# Side-chain preferences at an antibody interface with a DUF6950 protein

A surface that mixes exposed hydrocarbon with charges of both signs poses a chemical problem: a binder must cover the nonpolar patches without stranding the polar groups between them. The site on the DUF6950 domain-containing protein from Betaproteobacteria is such a surface, examined here through a ranked series of antibody Fv variants. Every structure and binding outcome comes from computation rather than experiment.

Target sequence: MKLHDYITGHLGRPFEWGKHDCVLFAVGWLEQTTGRDFLGPYKPWGSAIEAARKVAKAGGLDLLFDQQLAPINPHRAVDGDLAIIRGTAYLFSGAHVVSVGEEGLVFKDRLEAAYAWSHQIQKEEA

Starting design: VH: QVQLVQSGAEVKKPGSSVKVSCKASGGNFRNYVTHWVRQAPGQGLEWMGGISPRFGTADYNQRFKGRVTITADESTSTAYMELSSLRSEDTAVYYCARIGEPDGDEELRDYWGQGTLVTVSS VL: DIVMTQTPLSLSVTPGQPASISCRSSQSLVGSFASLNLHWYLQKPGQSPQLLIYFISSRASGVPDRFSGSGSGTDFTLKISRVEAEDVGVYYCMQGDDFTLTFGQGTKLEIK

Co-folded model of the target and the binder:
């Protein structure tokens, strides 16, 4: 599935921790493109607090993905690459990065991303 | 168990620099940010900056930008904070800390160094 | 730039009475994990800060159940249901955001 189709397929979905949230939005795309189970023992969750505790137990979203995907320069990121901004996972899409918030899709200028990971280049499984 | 041990107290003259060390034992030095927080006598806590050894990047409180340099040495599991162009207002206890680390199932824990008193006087 | 504002800055309490400390963030982080990175610290005289409450309402290990945290958006509260002599110190709220931290000014709690 192409990134555009993935994003548009999520338009209008209601936000719900553990079913449709900022982590699962990014992970859903990455799992489709890589075939990996990024969350493994850290899912499921039924609330914001439970999600935050599980992400923290994994060492944070940054550590979770850096162990599994190759880091890249954010300025060279392509559509579908991962960014993390202020603890929230985003996907690069054109001039923006996109995630899911309580009121629908959230867009930020891609220049706000200090870190990026390639969805195409994977690290060895540990 | 994680322990953070800081270098000893220092007395410095205005205009000089100080470099405080924070050696970690146990835990995941590479995977967690080492933060630096200072506290002037009778004052509150003030975040100075932090470094991620894994990402090799440091973030700074803008109030200290240009005077603070934070570094990490993975081979010794030691973080450093260097503050330059010292003023009397920089007299404070300087703490290193690792914040929000997993500690067993469903718990988070902080680790704080013992603090390093830096006195800036002529 | 997030600013954390605590009220009151000083609090004098008769032992056994409740206490309440408010913390207000200059920015709301609704809809992200960052909105949950609100924590409370107690610094007892002569000691390093110690974690009291994390993620708004979760008590750290060993913290008595008379301490509770609540809030959302920009407004957060620490409550002590019955103050004891060992609770003396300075209380800080703190908001973490990836690699950055912001502390409130502190609230000094004293016993009457």
């Amino acid at each position: 599935m192409k990134l555009h189709d993935y994003i548009t397929g999520h338009l209008g979905r209601p936000f719900e921790w553990g079913k449709h949230d900022c982590v699962l939005f990014a992970v859903g795309w990455l799992e489709q493109t890589t075939g990996r189970d990024f969350l493994g023992p850290y899912k499921p969750w039924g609330s914001a607090i439970e999600a935050a505790r599980k992400v923290a137990k994994a060492g944070g979203l940054d550590l979770l993905f850096d162990q599994q995907l190759a880091p890249i320069n954010p300025h060279r990121a392509v559509d579908g690459d991962l960014a993390i901004i202020r603890g929230t996972a985003y996907l690069f899409s054109g001039a923006h990065v996109v995630s899911v918030g309580e009121e629908g899709l959230v867009f930020k200028d891609r220049l706000e991303a200090a870190y990026a990971w390639s969805h195409q280049i994977q690290k060895e499984e540990a | 168990q994680v322990q953070l041990v800081q270098s000893g107290a220092e007395v410095k003259k205005p205009g000089s620099s100080v470099k405080v060390s924070c050696k970690a034992s146990g835990g995941n030095f590479r995977n967690y940010v080492t933060h630096w927080v200072r506290q002037a006598p009778g004052q509150g806590l003030e975040w100075m900056g932090g470094i991620s050894p894994r990402f090799g990047t440091a973030d700074y409180n803008q109030r200290f930008k240009g005077r603070v340099t934070i570094t990490a040495d993975e081979s010794t599991s030691t973080a450093y904070m260097e503050l330059s162009s010292l003023r009397s207002e920089d007299t404070a206890v300087y703490y290193c800390a690792r914040i929000g680390e997993p500690d067993g199932d469903e718990e988070l824990r902080d680790y704080w160094g013992q603090g390093t008193l830096v006195t800036v006087s002529s | 730039d997030i600013v954390m504002t605590q009220t009151p800055l000083s609090l004098s309490v008769t032992p056994g009475q409740p206490a309440s400390i408010s913390c207000r963030s200059s920015q709301s982080l609704v809809g992200s994990f960052a909105s949950l990175n609100l924590h409370w610290y107690l610094q007892k005289p002569g000691q390093s800060p110690q974690l009291l409450i994390y993620f708004i309402s979760s008590r750290a290990s060993g913290v008595p159940d008379r301490f509770s945290g609540s809030g959302s958006g920009t407004d957060f509260t620490l409550k002590i249901s019955r103050v004891e002599a060992e609770d003396v110190g300075v209380y800080y709220c703190m908001q973490g955001d990836d690699f950055t931290l912001t502390f409130g000014q502190g609230t000094k709690l004293e016993i009457k």

Residues are numbered sequentially along each chain, not by an antibody convention. Each design modifies the current lead, initially the starting design.

## The helical face and its borders

The first design changes F to L at light-chain position 33, in CDR-L1, where the ring lies against target W17, V23, A51, A52, V55 and L61. The change likely favors complex formation in the model and is carried forward. Leucine touches target W17, A51 and A52, so fit in this nonpolar pocket may matter more than breadth of contact.

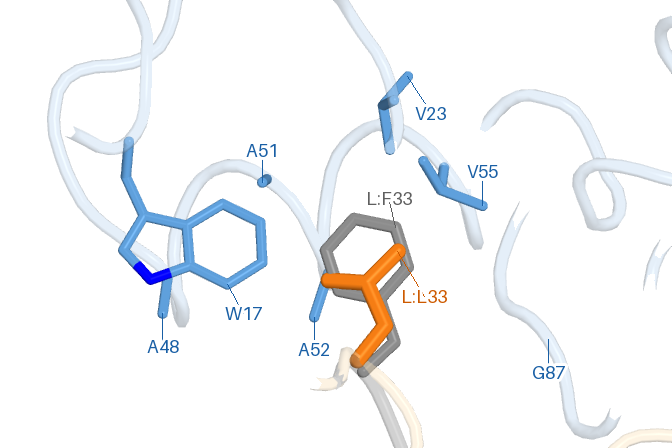
Light-chain F33 (old, gray) changed to L (new, orange), among target W17, V23, A51, A52 and V55 (blue). These views use one predicted model apiece and draw its polar contacts as dashes; a bond that most other predictions lack is treated as absent in the text.

The next design combines F to L at heavy-chain position 55, in CDR-H2, with L to F at light-chain position 33. The heavy-chain ring contacts target D62, D66 and W117, while the light-chain leucine occupies the pocket. With both changes, the modelled complex seems more loosely bound, and the current lead stands. No reliable pose emerges. Undoing the first change could explain the decline, leaving the heavy-chain contribution unresolved.

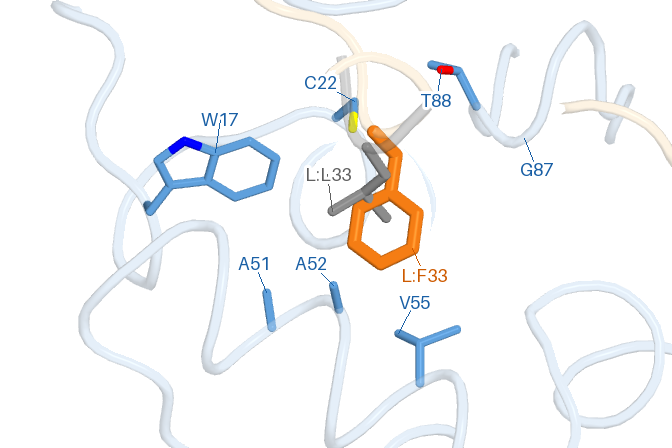
Light-chain L33 changed to F, near target W17, A51, A52 and V55.

Two light-chain changes follow: Y to W at framework position 54, which grazes target R53, and F to D at position 55, in CDR-L2, which covers target A52, R53 and A56. Taken together, they appear to disfavor predicted binding strongly and are dropped. The new contacts are uncertain, but aspartate is plausibly a poor cover for helical alanines, and the bulkier tryptophan may also contribute.

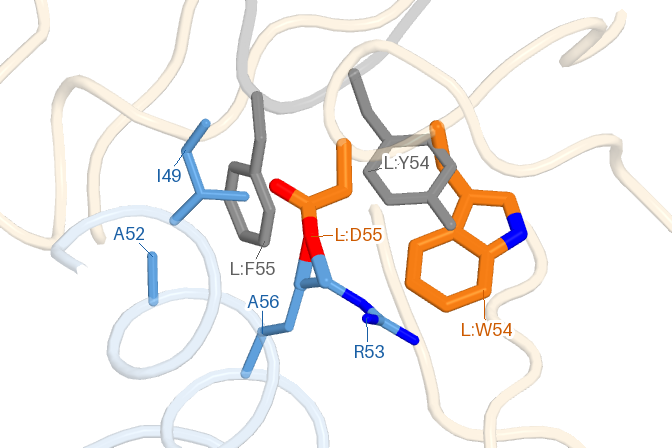
Light-chain Y54 changed to W and F55 to D, beside target I49, A52, R53 and A56.

Another design changes R to H at heavy-chain position 54 and D to E at light-chain position 97, in CDR-L3. The arginine touches target L63 and pairs with target D66, while the aspartate pairs with target R86. Predicted binding weakens relative to the current lead, which stays. Glutamate preserves its salt bridge, whereas histidine offers target D66 only a hydrogen bond. The missing charge pair is a likely cost, although heavy-chain F55 also leaves target W117, and heavy-chain T57 loses a hydrogen bond to target Y115.

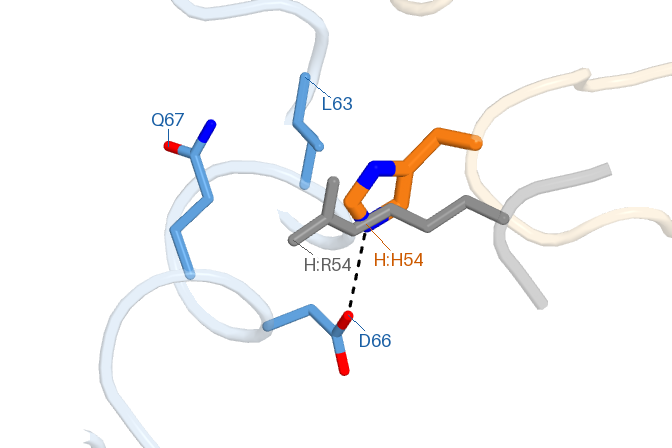
Heavy-chain R54 changed to H, near target L63, D66 and Q67.

## The helix ends and the aromatic strand

In CDR-H3, E to D at heavy-chain position 106 is paired with L to S at light-chain position 36, in CDR-L1. The glutamate only brushes target R53, and the leucine rests on target A48, I49 and A52. The pair is predicted to favor complex formation strongly, and both are kept.

Aspartate forms a salt bridge with target K57, taking over from heavy-chain D105. Serine hydrogen-bonds to the backbone of target A48 and I49, and light-chain L33 now reaches target L61. A small polar residue may let the loop settle closer to the helix, though this design cannot separate the two changes.

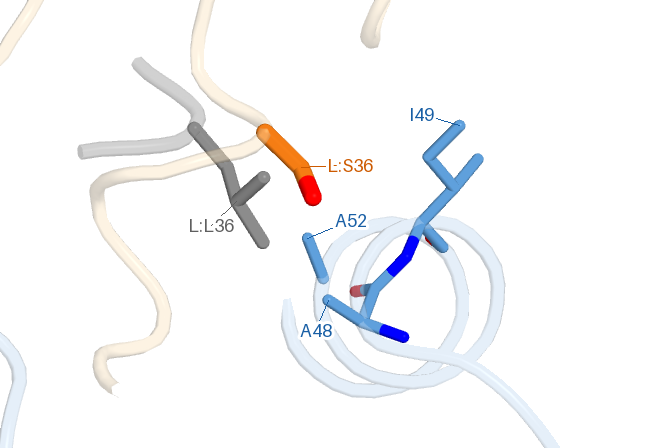
Light-chain L36 changed to S, beside target A48, I49 and A52.

The heavy chain next receives T to D at position 57, which leans on target Y115, and D to G at position 106, the partner of target K57. With these changes, the computed complex seems much more loosely bound, so neither is retained. The model cannot place the antibody reliably. Removing a salt bridge and pressing a carboxylate against an aromatic ring could each be costly.

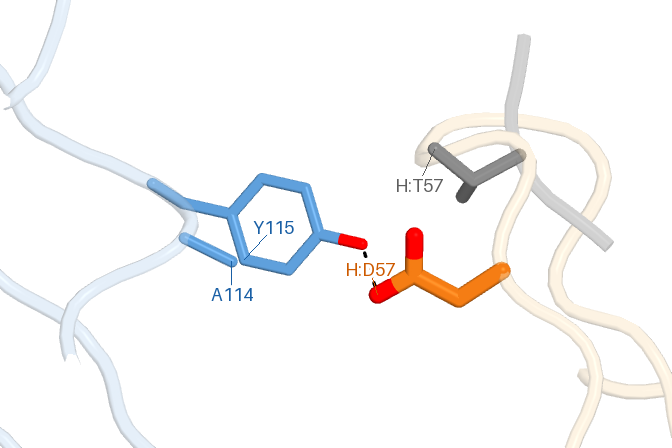
Heavy-chain T57 changed to D, near target A114 and Y115.

F to L at heavy-chain position 55 returns, now with P to M at heavy-chain position 102, in CDR-H3. The phenylalanine contacts target D62, D66, Y115 and W117, and the proline meets target K57. As a pair, the changes appear to favor predicted binding and enter the current lead.

Leucine keeps the aromatic partners, while methionine extends across target R53, A56 and K57. Heavy-chain R54 gains a salt bridge to target D62, and heavy-chain D59 a hydrogen bond to target Y115. The benefit may come from wider helix coverage, an adjustment of CDR-H2, or both.

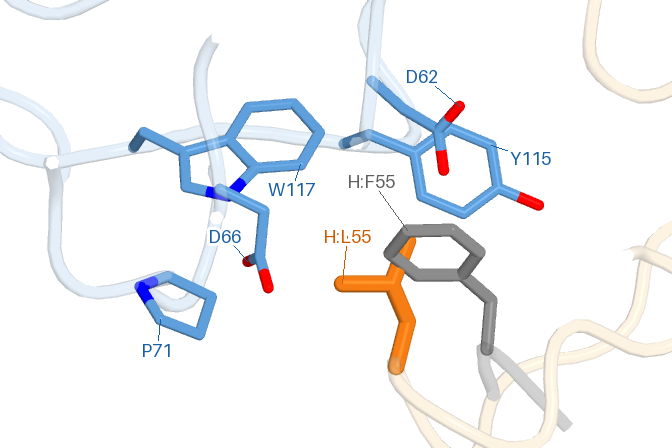
Heavy-chain F55 changed to L, among target D62, D66, P71, Y115 and W117.

## The nonpolar pocket and the basic ridge

The following design changes L to Y at light-chain position 33 and D to E at light-chain position 97. The leucine sits among target W17, V23, A51, V55 and L61, and the aspartate pairs with target R86. The combination likely disfavors complex formation by a wide computed margin and is discarded. No dependable structure results. Since glutamate previously kept the salt bridge and phenylalanine ranked below leucine, suspicion falls mainly on tyrosine's bulk and buried hydroxyl.

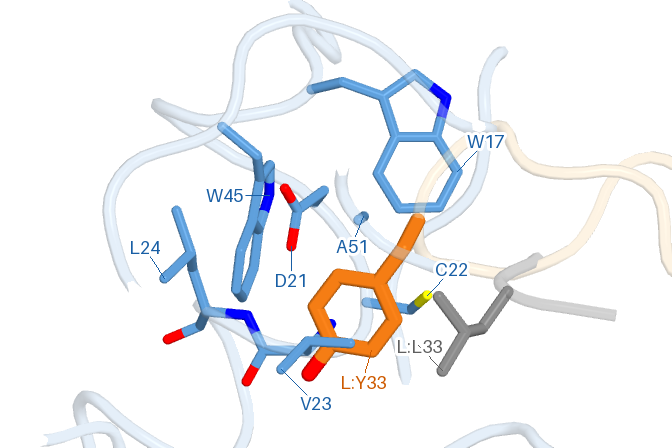
Light-chain L33 changed to Y, overlaid on the earlier pose with target W17, C22, V23 and A51.

Next come M to V at heavy-chain position 102, which spans target R53, A56 and K57, and Y to E at light-chain position 54, which scarcely reaches target R53. Predicted binding improves relative to the current lead, and both changes carry forward. Glutamate forms a salt bridge with target R53. Valine touches only target K57, but heavy-chain L108 now covers target A56 and K57. Heavy-chain D106 trades its salt bridge with that lysine for a backbone hydrogen bond. The new charge pair plausibly helps, although its effect is not isolated.

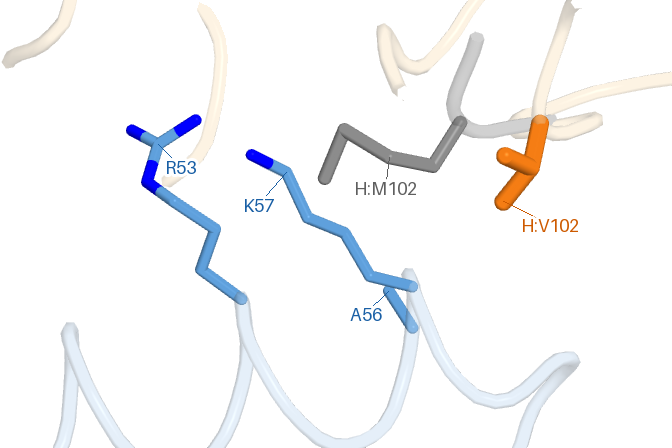
Heavy-chain M102 changed to V, beside target R53, A56 and K57.

## The light-chain loops and the acidic patch

In CDR-L3, a design changes D to I at light-chain position 98 and F to A at position 99. The aspartate hydrogen-bonds to the backbone of target L61, close to the like charge of target D62. The phenylalanine contacts target D62 and Y115. With these changes, the modelled complex seems far more loosely bound, and the current lead remains. The pose is unresolved, but losing the hydrogen bond and aromatic surface may outweigh any relief of repulsion.

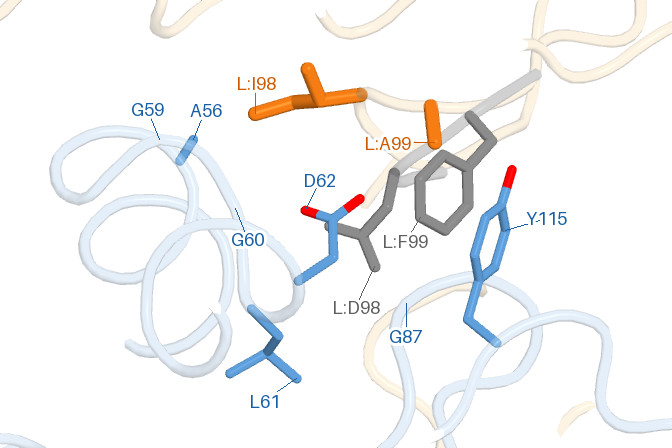
Light-chain D98 changed to I and F99 to A, near target L61, D62, G87 and Y115.

A single change, S to L at light-chain position 36, replaces a residue touching target I49. Taken on its own, it appears to disfavor predicted binding strongly, and serine stays. Leucine contacts target A48 and A52, but light-chain L29 leaves target R86, and light-chain S32 loses its hydrogen bonds to the backbone of target R86 and G87. Extra bulk here apparently disturbs the rest of CDR-L1, which supports a role for serine in the earlier gain.

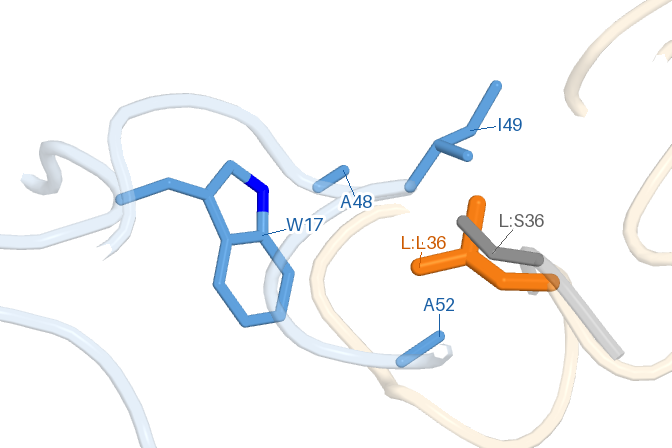
Light-chain S36 changed to L, near target W17, A48, I49 and A52.

R to D at heavy-chain position 54 is then combined with S to I at light-chain position 32. The arginine forms salt bridges with target D62 and D66, while the serine hydrogen-bonds to target T88 and the backbone of target R86 and G87. Predicted binding falls far below that of the current lead, and both changes are rejected. Without a trustworthy pose, plausible causes are repulsion at the acidic patch and loss of the serine hydroxyl.

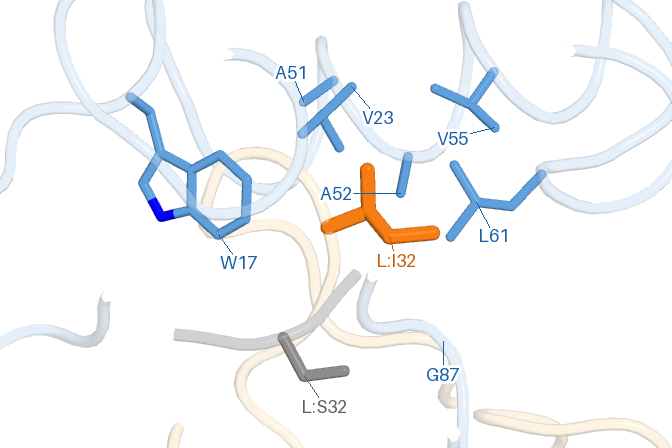
Light-chain S32 changed to I, overlaid on the earlier pose with target W17, V23, L61 and G87.

The light chain next receives V to Y at position 30, which touches target E102, and E to Q at position 54, the partner of target R53. These changes are expected to disfavor complex formation strongly and are not kept. Tyrosine still touches target E102, but glutamine lies against target I49 instead. The pose shifts, and heavy-chain R54 loses target D66. Either the lost charge or the larger ring could drive this movement.

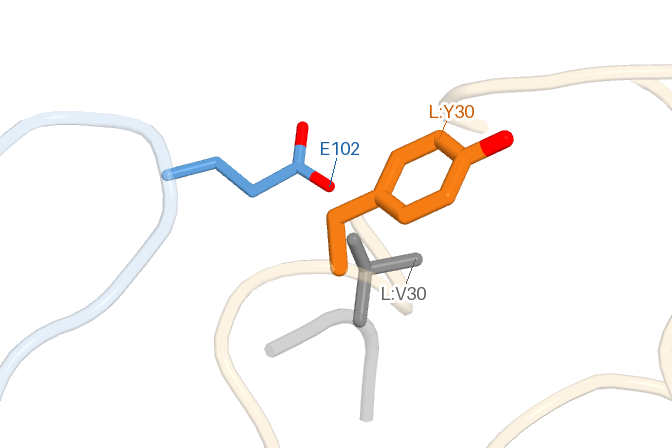
Light-chain V30 changed to Y, beside target E102.

S to I at light-chain position 32 is also paired with F to L at light-chain position 99. The serine hydrogen-bonds to the target's R86 to T88 segment, and the ring meets target D62 and Y115. With this pair, the computed complex seems much more loosely bound, leaving the current lead in place. Isoleucine merely skims target T88, leucine retains only target Y115, and heavy-chain R54 loses its bridge to target D62. Both designs carrying this isoleucine fare poorly, suggesting that the hydroxyl matters, though neither tests it alone.

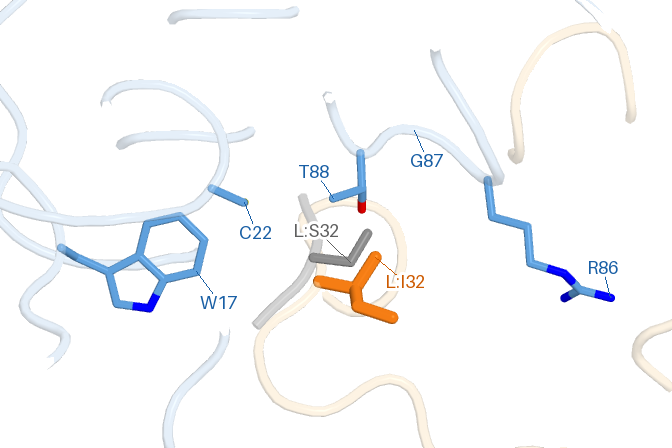
Light-chain S32 changed to I, near target R86, G87 and T88.

In CDR-L2, F to E at light-chain position 55 accompanies S to K at light-chain position 58. The ring covers target A52, R53 and A56, and the serine hydrogen-bonds to target R53. Together, the changes appear to disfavor predicted binding strongly and are set aside. No clear binding geometry emerges. Glutamate probably sacrifices nonpolar packing, while lysine may repel the arginine.

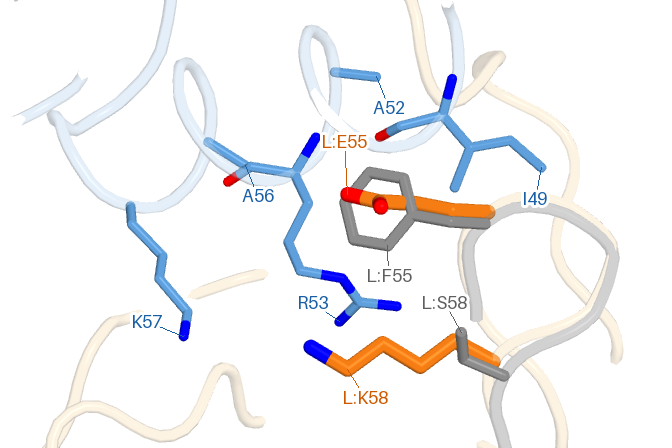
Light-chain F55 changed to E and S58 to K, overlaid on the earlier pose with target A52, R53, A56 and K57.

## The interface as a whole

The best design is the one that introduces heavy-chain V102 and light-chain E54. It also carries heavy-chain L55 and D106 and light-chain L33 and S36. Its predicted binding ranks far above the start, and its interface is modelled with confidence.

Final design: VH: QVQLVQSGAEVKKPGSSVKVSCKASGGNFRNYVTHWVRQAPGQGLEWMGGISPRLGTADYNQRFKGRVTITADESTSTAYMELSSLRSEDTAVYYCARIGEVDGDDELRDYWGQGTLVTVSS VL: DIVMTQTPLSLSVTPGQPASISCRSSQSLVGSLASSNLHWYLQKPGQSPQLLIEFISSRASGVPDRFSGSGSGTDFTLKISRVEAEDVGVYYCMQGDDFTLTFGQGTKLEIK

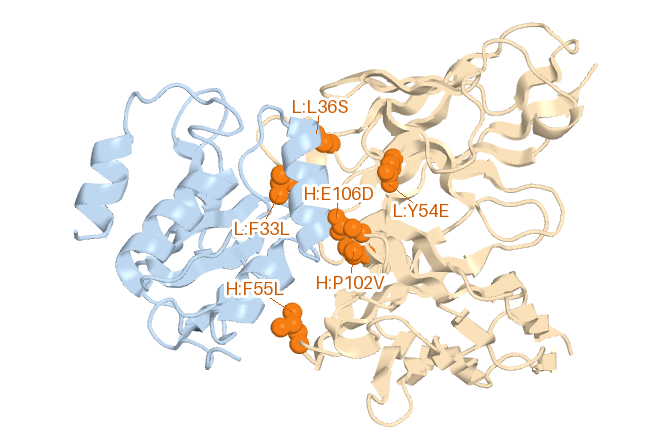
The final complex, with the target pale blue, the binder pale orange and side chains that differ from the start as orange spheres.

The predictions favor nonpolar side chains sized to their sites: leucine at light-chain 33 in the pocket beside target W17, and phenylalanine at light-chain 55 across the helical alanines. They also favor small serine at light-chain 36. Heavy-chain L55 and T57 and light-chain F99 gather around target Y115, while heavy-chain V102 and L108 lie against target K57.

Around this packing, the favored designs match charge and hydrogen bonding. Heavy-chain R54 faces target D62 and D66, light-chain E54 and S58 engage target R53, and light-chain S32 and D98 hydrogen-bond to the target backbone.

The clearest things to avoid are phenylalanine at light-chain 33 and leucine at light-chain 36, each compared in isolation. Paired changes further suggest avoiding carboxylates at light-chain 55 and heavy-chain 57, loss of the complementary charge at position 54 of either chain, and nonpolar replacements for the side chains that hydrogen-bond to the target backbone.